# Nanobody changes against a Chloroflexota helix-turn-helix regulator

The target is a helix-turn-helix transcriptional regulator from a Chloroflexota bacterium, possibly a single domain of it. Its site spans helical residues within Glu22–Leu27, Glu33–Ala38 and Glu58–Leu67, plus loop residues Asn28, Met29, Gly39 and Ala68. All structures and outcomes are computed, not measured, with each change's effect inferred from a modelled complex.

Target sequence: MAGMSGRRRPLTARLEPHAVWERLNRLNMTQNELARLAGISSGYLSQLMTDRRRPGPETRRRLLEVLAAGFDDLFVLEAACEP

Starting nanobody: QVQLQESGGGLVQAGGSLRLSCAASGNISSIYTMGWYRQAPGKEREFVAGINDFGAAYADSVKGRFTISRDNAKNTVYLQMNSLKPEDTAVYYCAAPSASRIGAYWGQGTQVTVSS

The predicted pose of the binder on its target:
């Protein structure tokens, strides 16, 4: 992005960890079991839950399907300021 | 609006096998994940296994012994339970997380009893 005016950043989806914990509690399911059903590693899910990484569309879809949730139940769209 | 019906429970000797079935009916177009839970007397209901298009997950206590599978044409999920132990004795419930904000759909449960 050197030499460009302003940074052009797409909206990214931040996973809301409180929403995930609420649904896991209702399902009596662990975070590791969620990761397995979403087809991602436990470490990657932990990074999503702590906002160290943000999920792409496929991971978002998987999480929504496993938790039977709508997008706005689990995610907030944000413009990322800096990588 | 979604009904889950379990079958296949019964009495079996330790080391034996059972296959549970769960048929889903009704407004099933929004069900992506189906699974099994179990509850022994005096204990909390616990996750056993779940399956969706991405794969399957198992509780540690059943890994290597139980296998979950799905027949999408029949909207049916199966739990193959091998090398059964007395501690597997429980009522087994089929479950599907609700596509709505209301929670999960549950079956009526099927008793599995493993004698030593």
């Amino acid at each position: 992005m050197a030499g460009m005016s302003g940074r052009r950043r797409p909206l990214t989806a931040r996973l809301e960890p409180h929403a995930v914990w609420e649904r896991l509690n209702r399902l009596n399911m662990t975070q590791n079991e969620l990761a397995r059903l979403a087809g991602i590693s436990s470490g990657y899910l932990s990074q999503l839950m702590t906002d160290r990484r943000r999920p792409g569309p496929e991971t978002r879809r998987r999480l929504l399907e496993v938790l039977a949730a709508g997008f706005d139940d689990l995610f907030v769209l944000e413009a990322a300021c800096e990588p | 609006q979604v009904q889950l019906q379990e079958s296949g429970g019964g009495l079996v000797q330790a080391g034996g096998s059972l296959r549970l079935s769960c048929a889903a009916s009704g407004n099933i177009s929004s069900i992506y994940t189906m699974g099994w839970y179990r509850q022994a007397p005096g204990k909390e209901r616990e996750f056993v296994a779940g399956i969706n298009d991405f794969g399957a997950a198992y509780a540690d206590s059943v890994k290597g012994r139980f296998t979950i599978s799905r027949d999408n044409a029949k909207n049916t999920v199966y739990l193959q339970m091998n090398s059964l132990k007395p501690e597997d004795t429980a009522v087994y419930y089929c479950a599907a997380p609700s596509a709505s904000r209301i929670g999960a759909y549950w079956g009526q449960g099927t008793q599995v009893t493993v004698s030593s």

Numbering is sequential along each chain and follows no antibody scheme. Changes are always to the binder, and each candidate is built on and compared with the running best, initially the starting nanobody.

## A59E, P97Y and S100E

Combining A59E in CDR2 with P97Y and S100E in CDR3 gives a far poorer predicted binder. Beforehand, binder Pro97 rests against target Leu27, Ala59 grazes target Glu33, and Ser100 has no lasting partner. The candidate cannot be placed reliably. Crowding at Leu27 or repulsion from Glu33 is plausible, but neither is isolated.

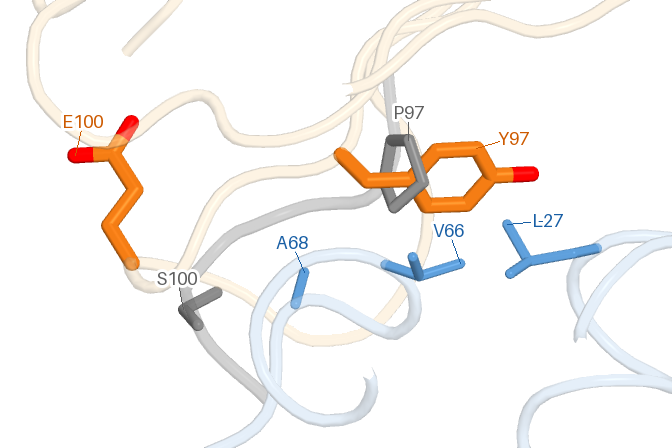
P97Y and S100E overlaid on the earlier pose near target Leu27, Val66 and Ala68, with old side chains gray, new ones orange and target residues blue. Only one of the repeated predictions is pictured each time, with dashes for its possible hydrogen bonds; a bond that most other predictions lack is treated as absent in the text.

## A57Y

With A57Y, the nanobody is a much poorer predicted binder. Binder Ala57 in CDR2 lies against target Arg36 and Leu37, and tyrosine leaves the pose uncertain. The space may suit a methyl group but not a ring.

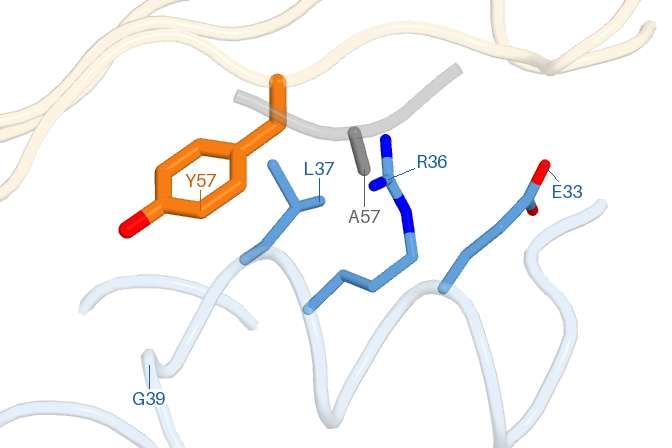
A57Y beside target Glu33, Arg36, Leu37 and Gly39.

## G50Y

G50Y also yields a far poorer predicted binder. Binder Gly50, at the base of CDR2, only brushes target Leu37. No dependable complex emerges with tyrosine, suggesting little room for a side chain.

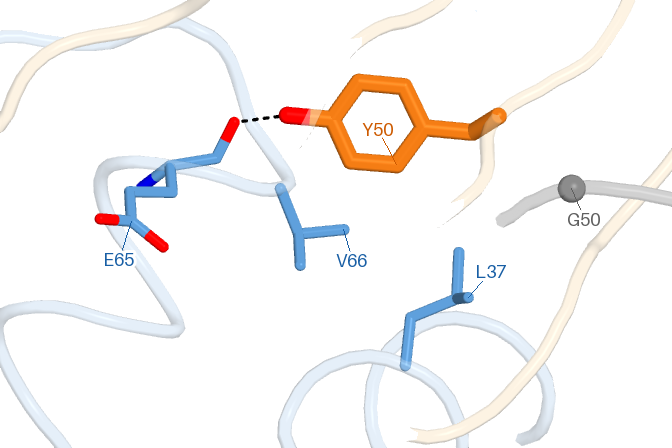
G50Y beside target Leu37, Glu65 and Val66.

## A57V

The A57V candidate is a much poorer predicted binder, without a settled pose. Valine keeps alanine's nonpolar character, so size or branching is the likelier problem against target Arg36 and Leu37.

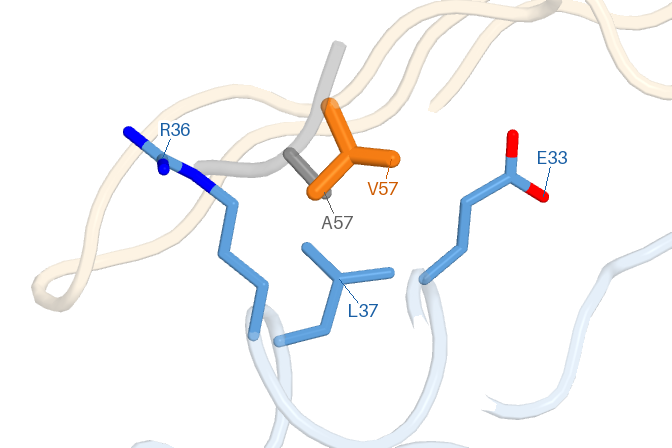
A57V beside target Glu33, Arg36 and Leu37.

## A56T

A56T makes a better predicted binder and becomes the running best. Alanine and threonine at this CDR2 position both skim target Arg36 and Leu37, so the contacts do not explain the gain.

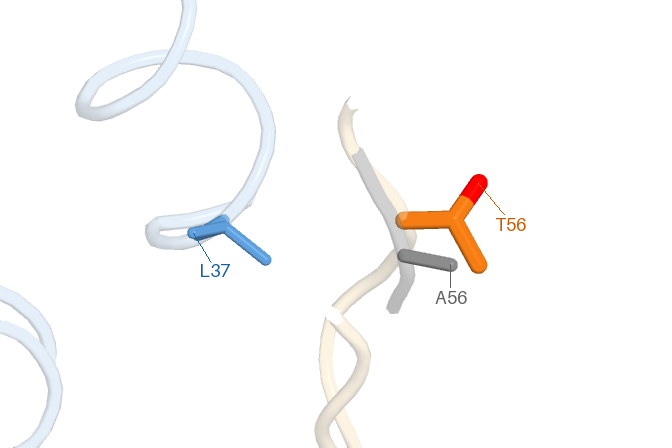
A56T beside target Leu37.

## Y32K, F54Y and P97L

Together, Y32K, F54Y and P97L produce a better predicted binder, and all three carry forward. In CDR2, binder Phe54 lies against target Arg62. Tyr54 keeps that contact, also meets target Glu65, and hydrogen-bonds to target Arg61 and Glu65, fitting a hydroxyl that can both donate and accept.

Binder Lys32 in CDR1 contacts target Glu65 as tyrosine did, now with a complementary charge. Binder Leu97, like proline in the preceding design, only grazes target Leu27 and Val66. The new hydrogen bonds are an attractive explanation, but no change can be credited alone.

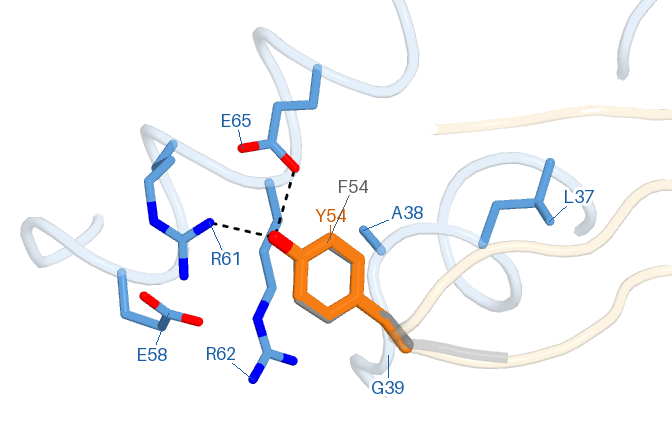
F54Y among target residues including Arg61, Arg62 and Glu65.

## G50Q

Introducing G50Q results in a far poorer predicted binder. Glycine's light touch on target Leu37 gives way to an unresolved pose. A flexible, polar side chain thus appears no more welcome than a ring.

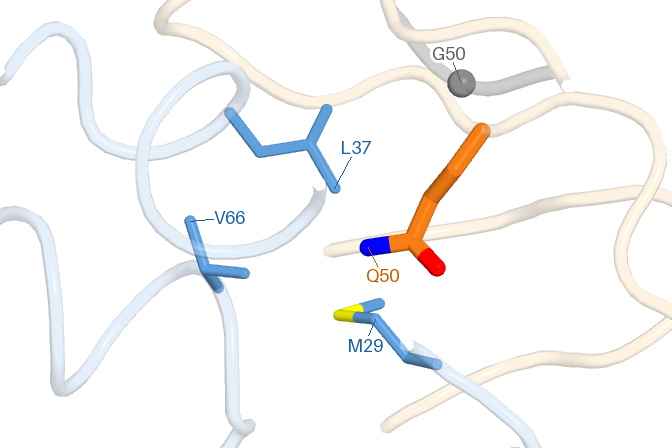
G50Q beside target Met29, Leu37 and Val66.

## R101K

R101K leaves predicted binding about the same and is not kept. Binder Arg101 in CDR3 just reaches target Ala68, while lysine preserves the charge without a steady contact. That touch seems to matter little.

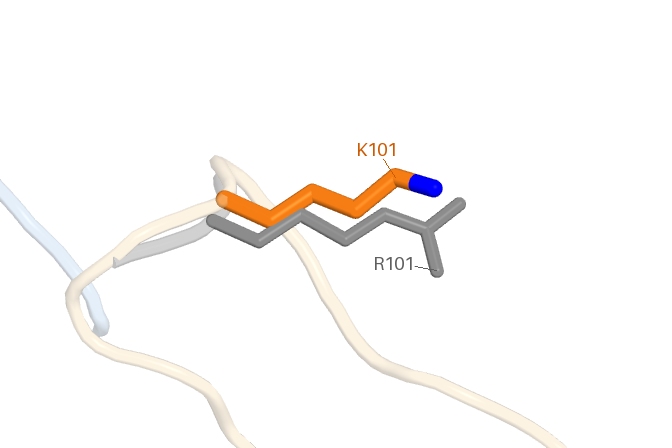
R101K, with no target residue near enough to draw.

## A57T, L97Y and G103A

The candidate carrying A57T, L97Y and G103A is a much poorer predicted binder, with no reliable placement. In the running best, binder Ala57 sits against target Glu33, Arg36 and Leu37. Binder Leu97 brushes target Leu27 and Val66, and binder Gly103 brushes target Ala68. Threonine is branched like the valine tried at 57, which makes it a suspect, though the other changes may contribute.

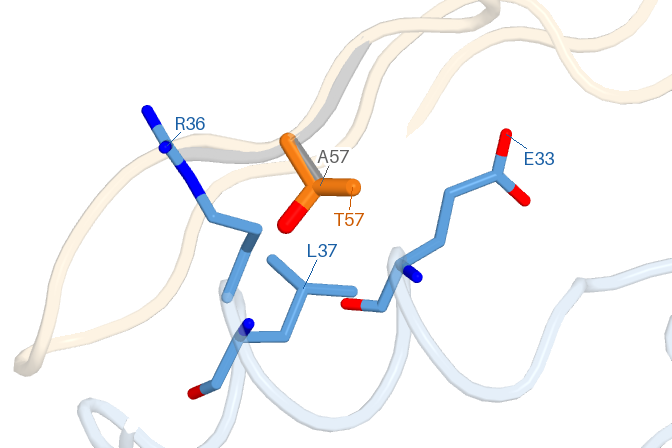
A57T overlaid on the earlier pose beside target Glu33, Arg36 and Leu37.

## N52D

A far poorer predicted binder follows from N52D. Binder Asn52 in CDR2 contacts target Leu37 and hydrogen-bonds to its backbone, whereas aspartate yields no trustworthy pose. Although similar in shape, aspartate lacks a side-chain donor and would put a charge beside a nonpolar residue. Either could account for the loss.

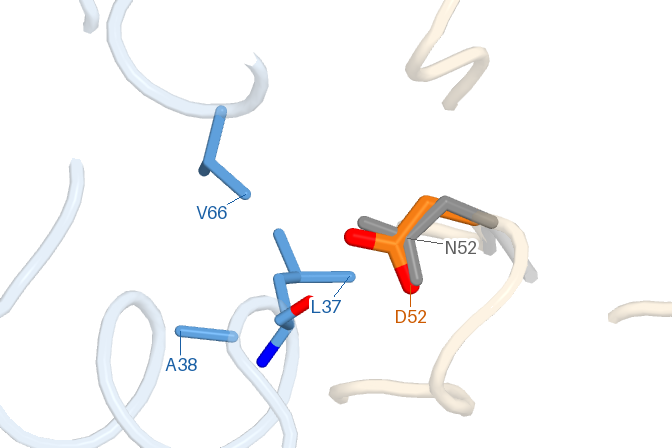
N52D overlaid on the earlier pose beside target Leu37, Ala38 and Val66.

## G50W

G50W gives a much poorer predicted binder, again with an uncertain pose. Tryptophan could in principle cover target Leu37, which glycine hardly reaches, but probably cannot fit.

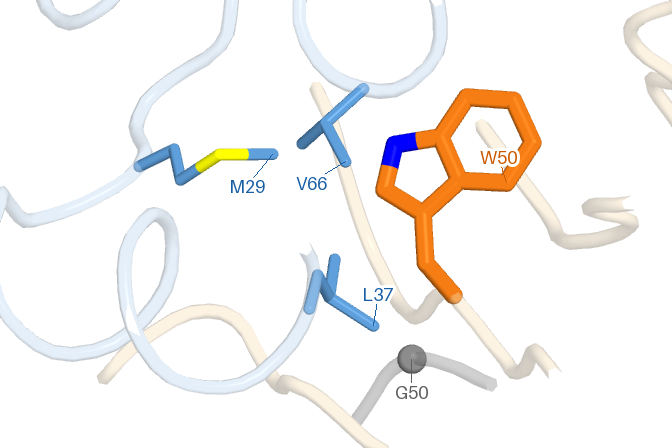
G50W beside target Met29, Leu37 and Val66.

## G50S

With G50S, the candidate is a far poorer predicted binder and lacks a dependable pose. Since even serine fares badly, either space near target Leu37 is very tight or the binder needs glycine's backbone freedom here.

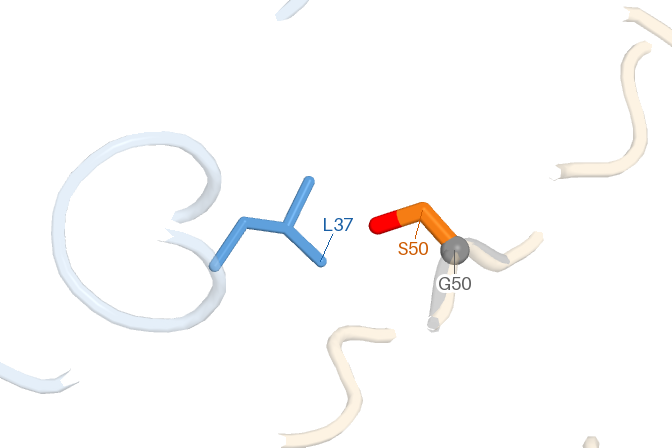
G50S overlaid on the earlier pose beside target Leu37.

## K32R, S98T and A99S

K32R, S98T and A99S together make a comparable predicted binder, and the running best stands. Binder Arg32 keeps lysine's charge and its contact with target Glu65. In CDR3, Thr98 grazes target Ala68 as serine does, and position 99 still has no steady partner.

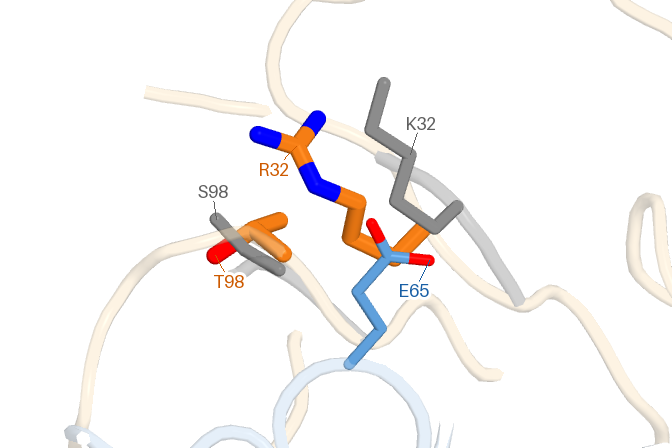
K32R and S98T, with target Glu65.

## S98T

Alone, S98T has little effect on predicted binding and is not adopted. Threonine retains serine's faint contact with target Ala68 and adds another with target Glu65, both apparently too peripheral to matter.

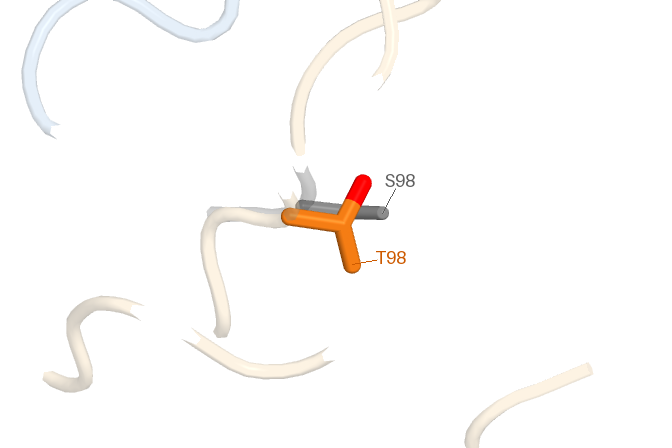
S98T, with no target residue within drawing range.

## N52T

N52T yields a far better predicted binder and becomes the running best. Like asparagine, binder Thr52 contacts target Leu37 and hydrogen-bonds to its backbone, but it also reaches target Val66. Nearby, binder Thr33 gains a hydrogen bond to the Val66 backbone, binder Tyr54 settles against Val66, and binder Leu97 against target Leu27.

Threonine offers a neutral donor, which aspartate lacks, and a methyl group suited to leucine and valine. Its compact shape may let the surrounding interface fit more closely.

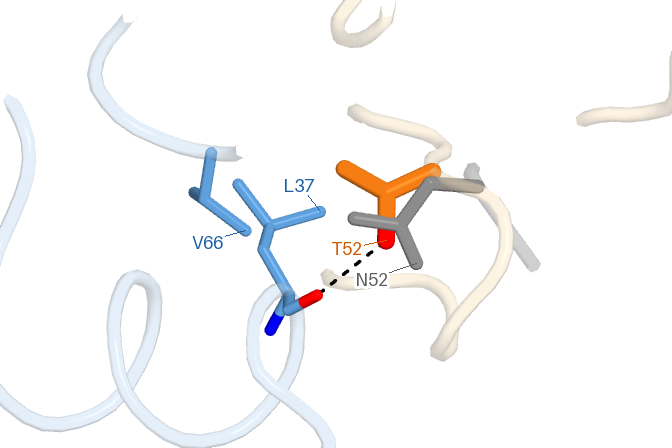
N52T beside target Leu37 and Val66.

## T33R

The CDR1 change T33R makes a much poorer predicted binder. Arginine keeps threonine's hydrogen bond to the target Val66 backbone and adds packing against target Met29, Leu37 and Val66. However, binder Thr52 and Tyr54 lose Val66, and binder Leu97 trades target Leu67 for Ala68. A long, charged side chain in this nonpolar patch probably displaces better-suited neighbours.

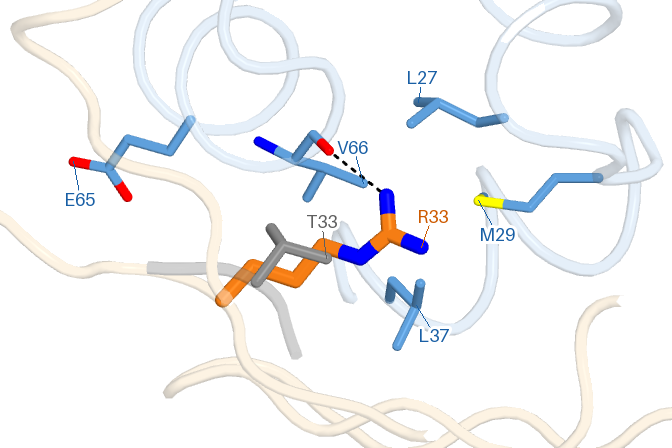
T33R among target Leu27, Met29, Leu37, Glu65 and Val66.

## Y54E, G55V and A59N

Changing CDR2 with Y54E, G55V and A59N gives a far poorer predicted binder. Binder Tyr54 lies against target Ala38, Arg62 and Val66 and hydrogen-bonds to target Arg61 and Glu65. Glutamate holds no steady contact, despite the nearby arginines. Binder Val55 presses on target Leu37 and Arg62, where glycine only skimmed Arg36 and Leu37, and position 59 still grazes target Glu33.

Elsewhere, binder Thr52 loses its packing and hydrogen bond with Leu37, and binder Lys32 loses Glu65. Binder Asp53 approaches the like-charged Glu65, while binder Ala57 gains target Arg36. The loop seems to shift, though the cause cannot be assigned to one change.

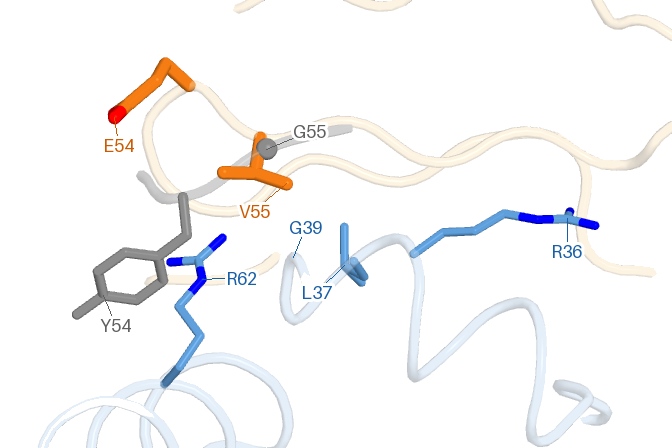
Y54E and G55V near target Arg36, Leu37, Gly39 and Arg62, with the old binder overlaid on the new pose.

## S98T with Thr52 present

On the current running best, S98T gives an essentially equivalent predicted binder and is not retained. Either residue just touches target Ala68. Binder Lys63 no longer sits near the like-charged target Arg36, without evident benefit.

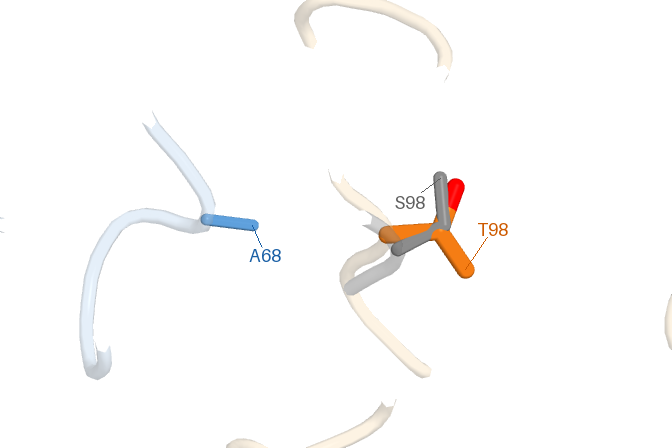
S98T beside target Ala68.

## Y58H

Y58H leaves predicted binding roughly unchanged and is not carried forward. Binder Tyr58 in CDR2 brushes target Glu33. Histidine brushes both Glu33 and target Arg36, and binder Ala57 gains packing on Arg36. These edge contacts appear to add little.

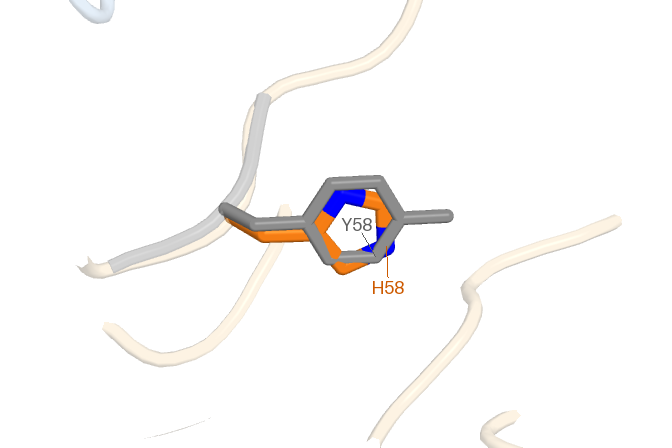
Y58H, with no target residue close enough to show.

## The resulting design

The overall best carries Y32K, N52T, F54Y, A56T and P97L. It is a far better predicted binder than the start, with a confidently modelled interface.

Final sequence: QVQLQESGGGLVQAGGSLRLSCAASGNISSIKTMGWYRQAPGKEREFVAGITDYGTAYADSVKGRFTISRDNAKNTVYLQMNSLKPEDTAVYYCAALSASRIGAYWGQGTQVTVSS

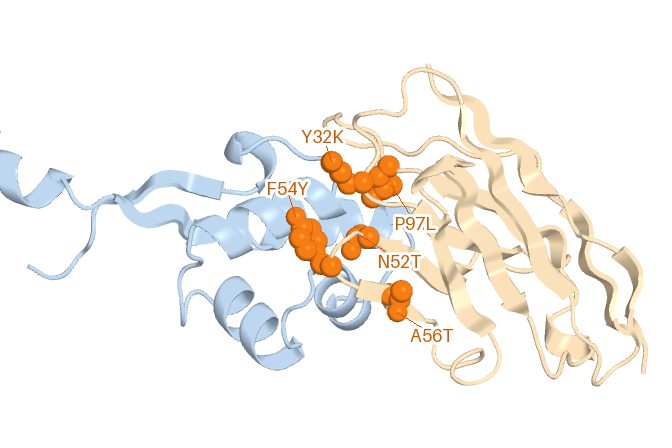
The whole final complex, with the target pale blue, the binder pale orange and side chains that differ from the start as orange spheres.

## What the target wants from a binder

The predictions favor a close fit around target Leu37 and Val66, with compact, neutral residues that hydrogen-bond to the exposed backbone. Binder Thr52 serves Leu37 and binder Thr33 serves Val66, and N52T is the clearest single gain. Thr56 is also favored, for reasons the contacts leave open.

Binder Tyr54 combines ring packing with hydrogen bonds to target Arg61 and Glu65. Lysine or arginine at binder position 32 meets Glu65, and nonpolar Leu97 covers target Leu27 and Leu67. The individual worth of these three positions is untested.

The unvaried residues also take part. Binder Tyr37 packs against target Leu27 and hydrogen-bonds to its backbone, and the backbone of binder Arg45 bonds to target Asn28. Binder Phe47 covers target Met29 and Glu33, and binder Ile102 meets target Arg26.

The predictions disfavor any tested replacement of binder Gly50, enlarging Ala57, aspartate at 52 and arginine at 33. Tyrosine at 97 and glutamate at 54 are suspect, but appear only alongside other changes. Conservative changes at binder positions 58, 98, 99 and 101 make little predicted difference.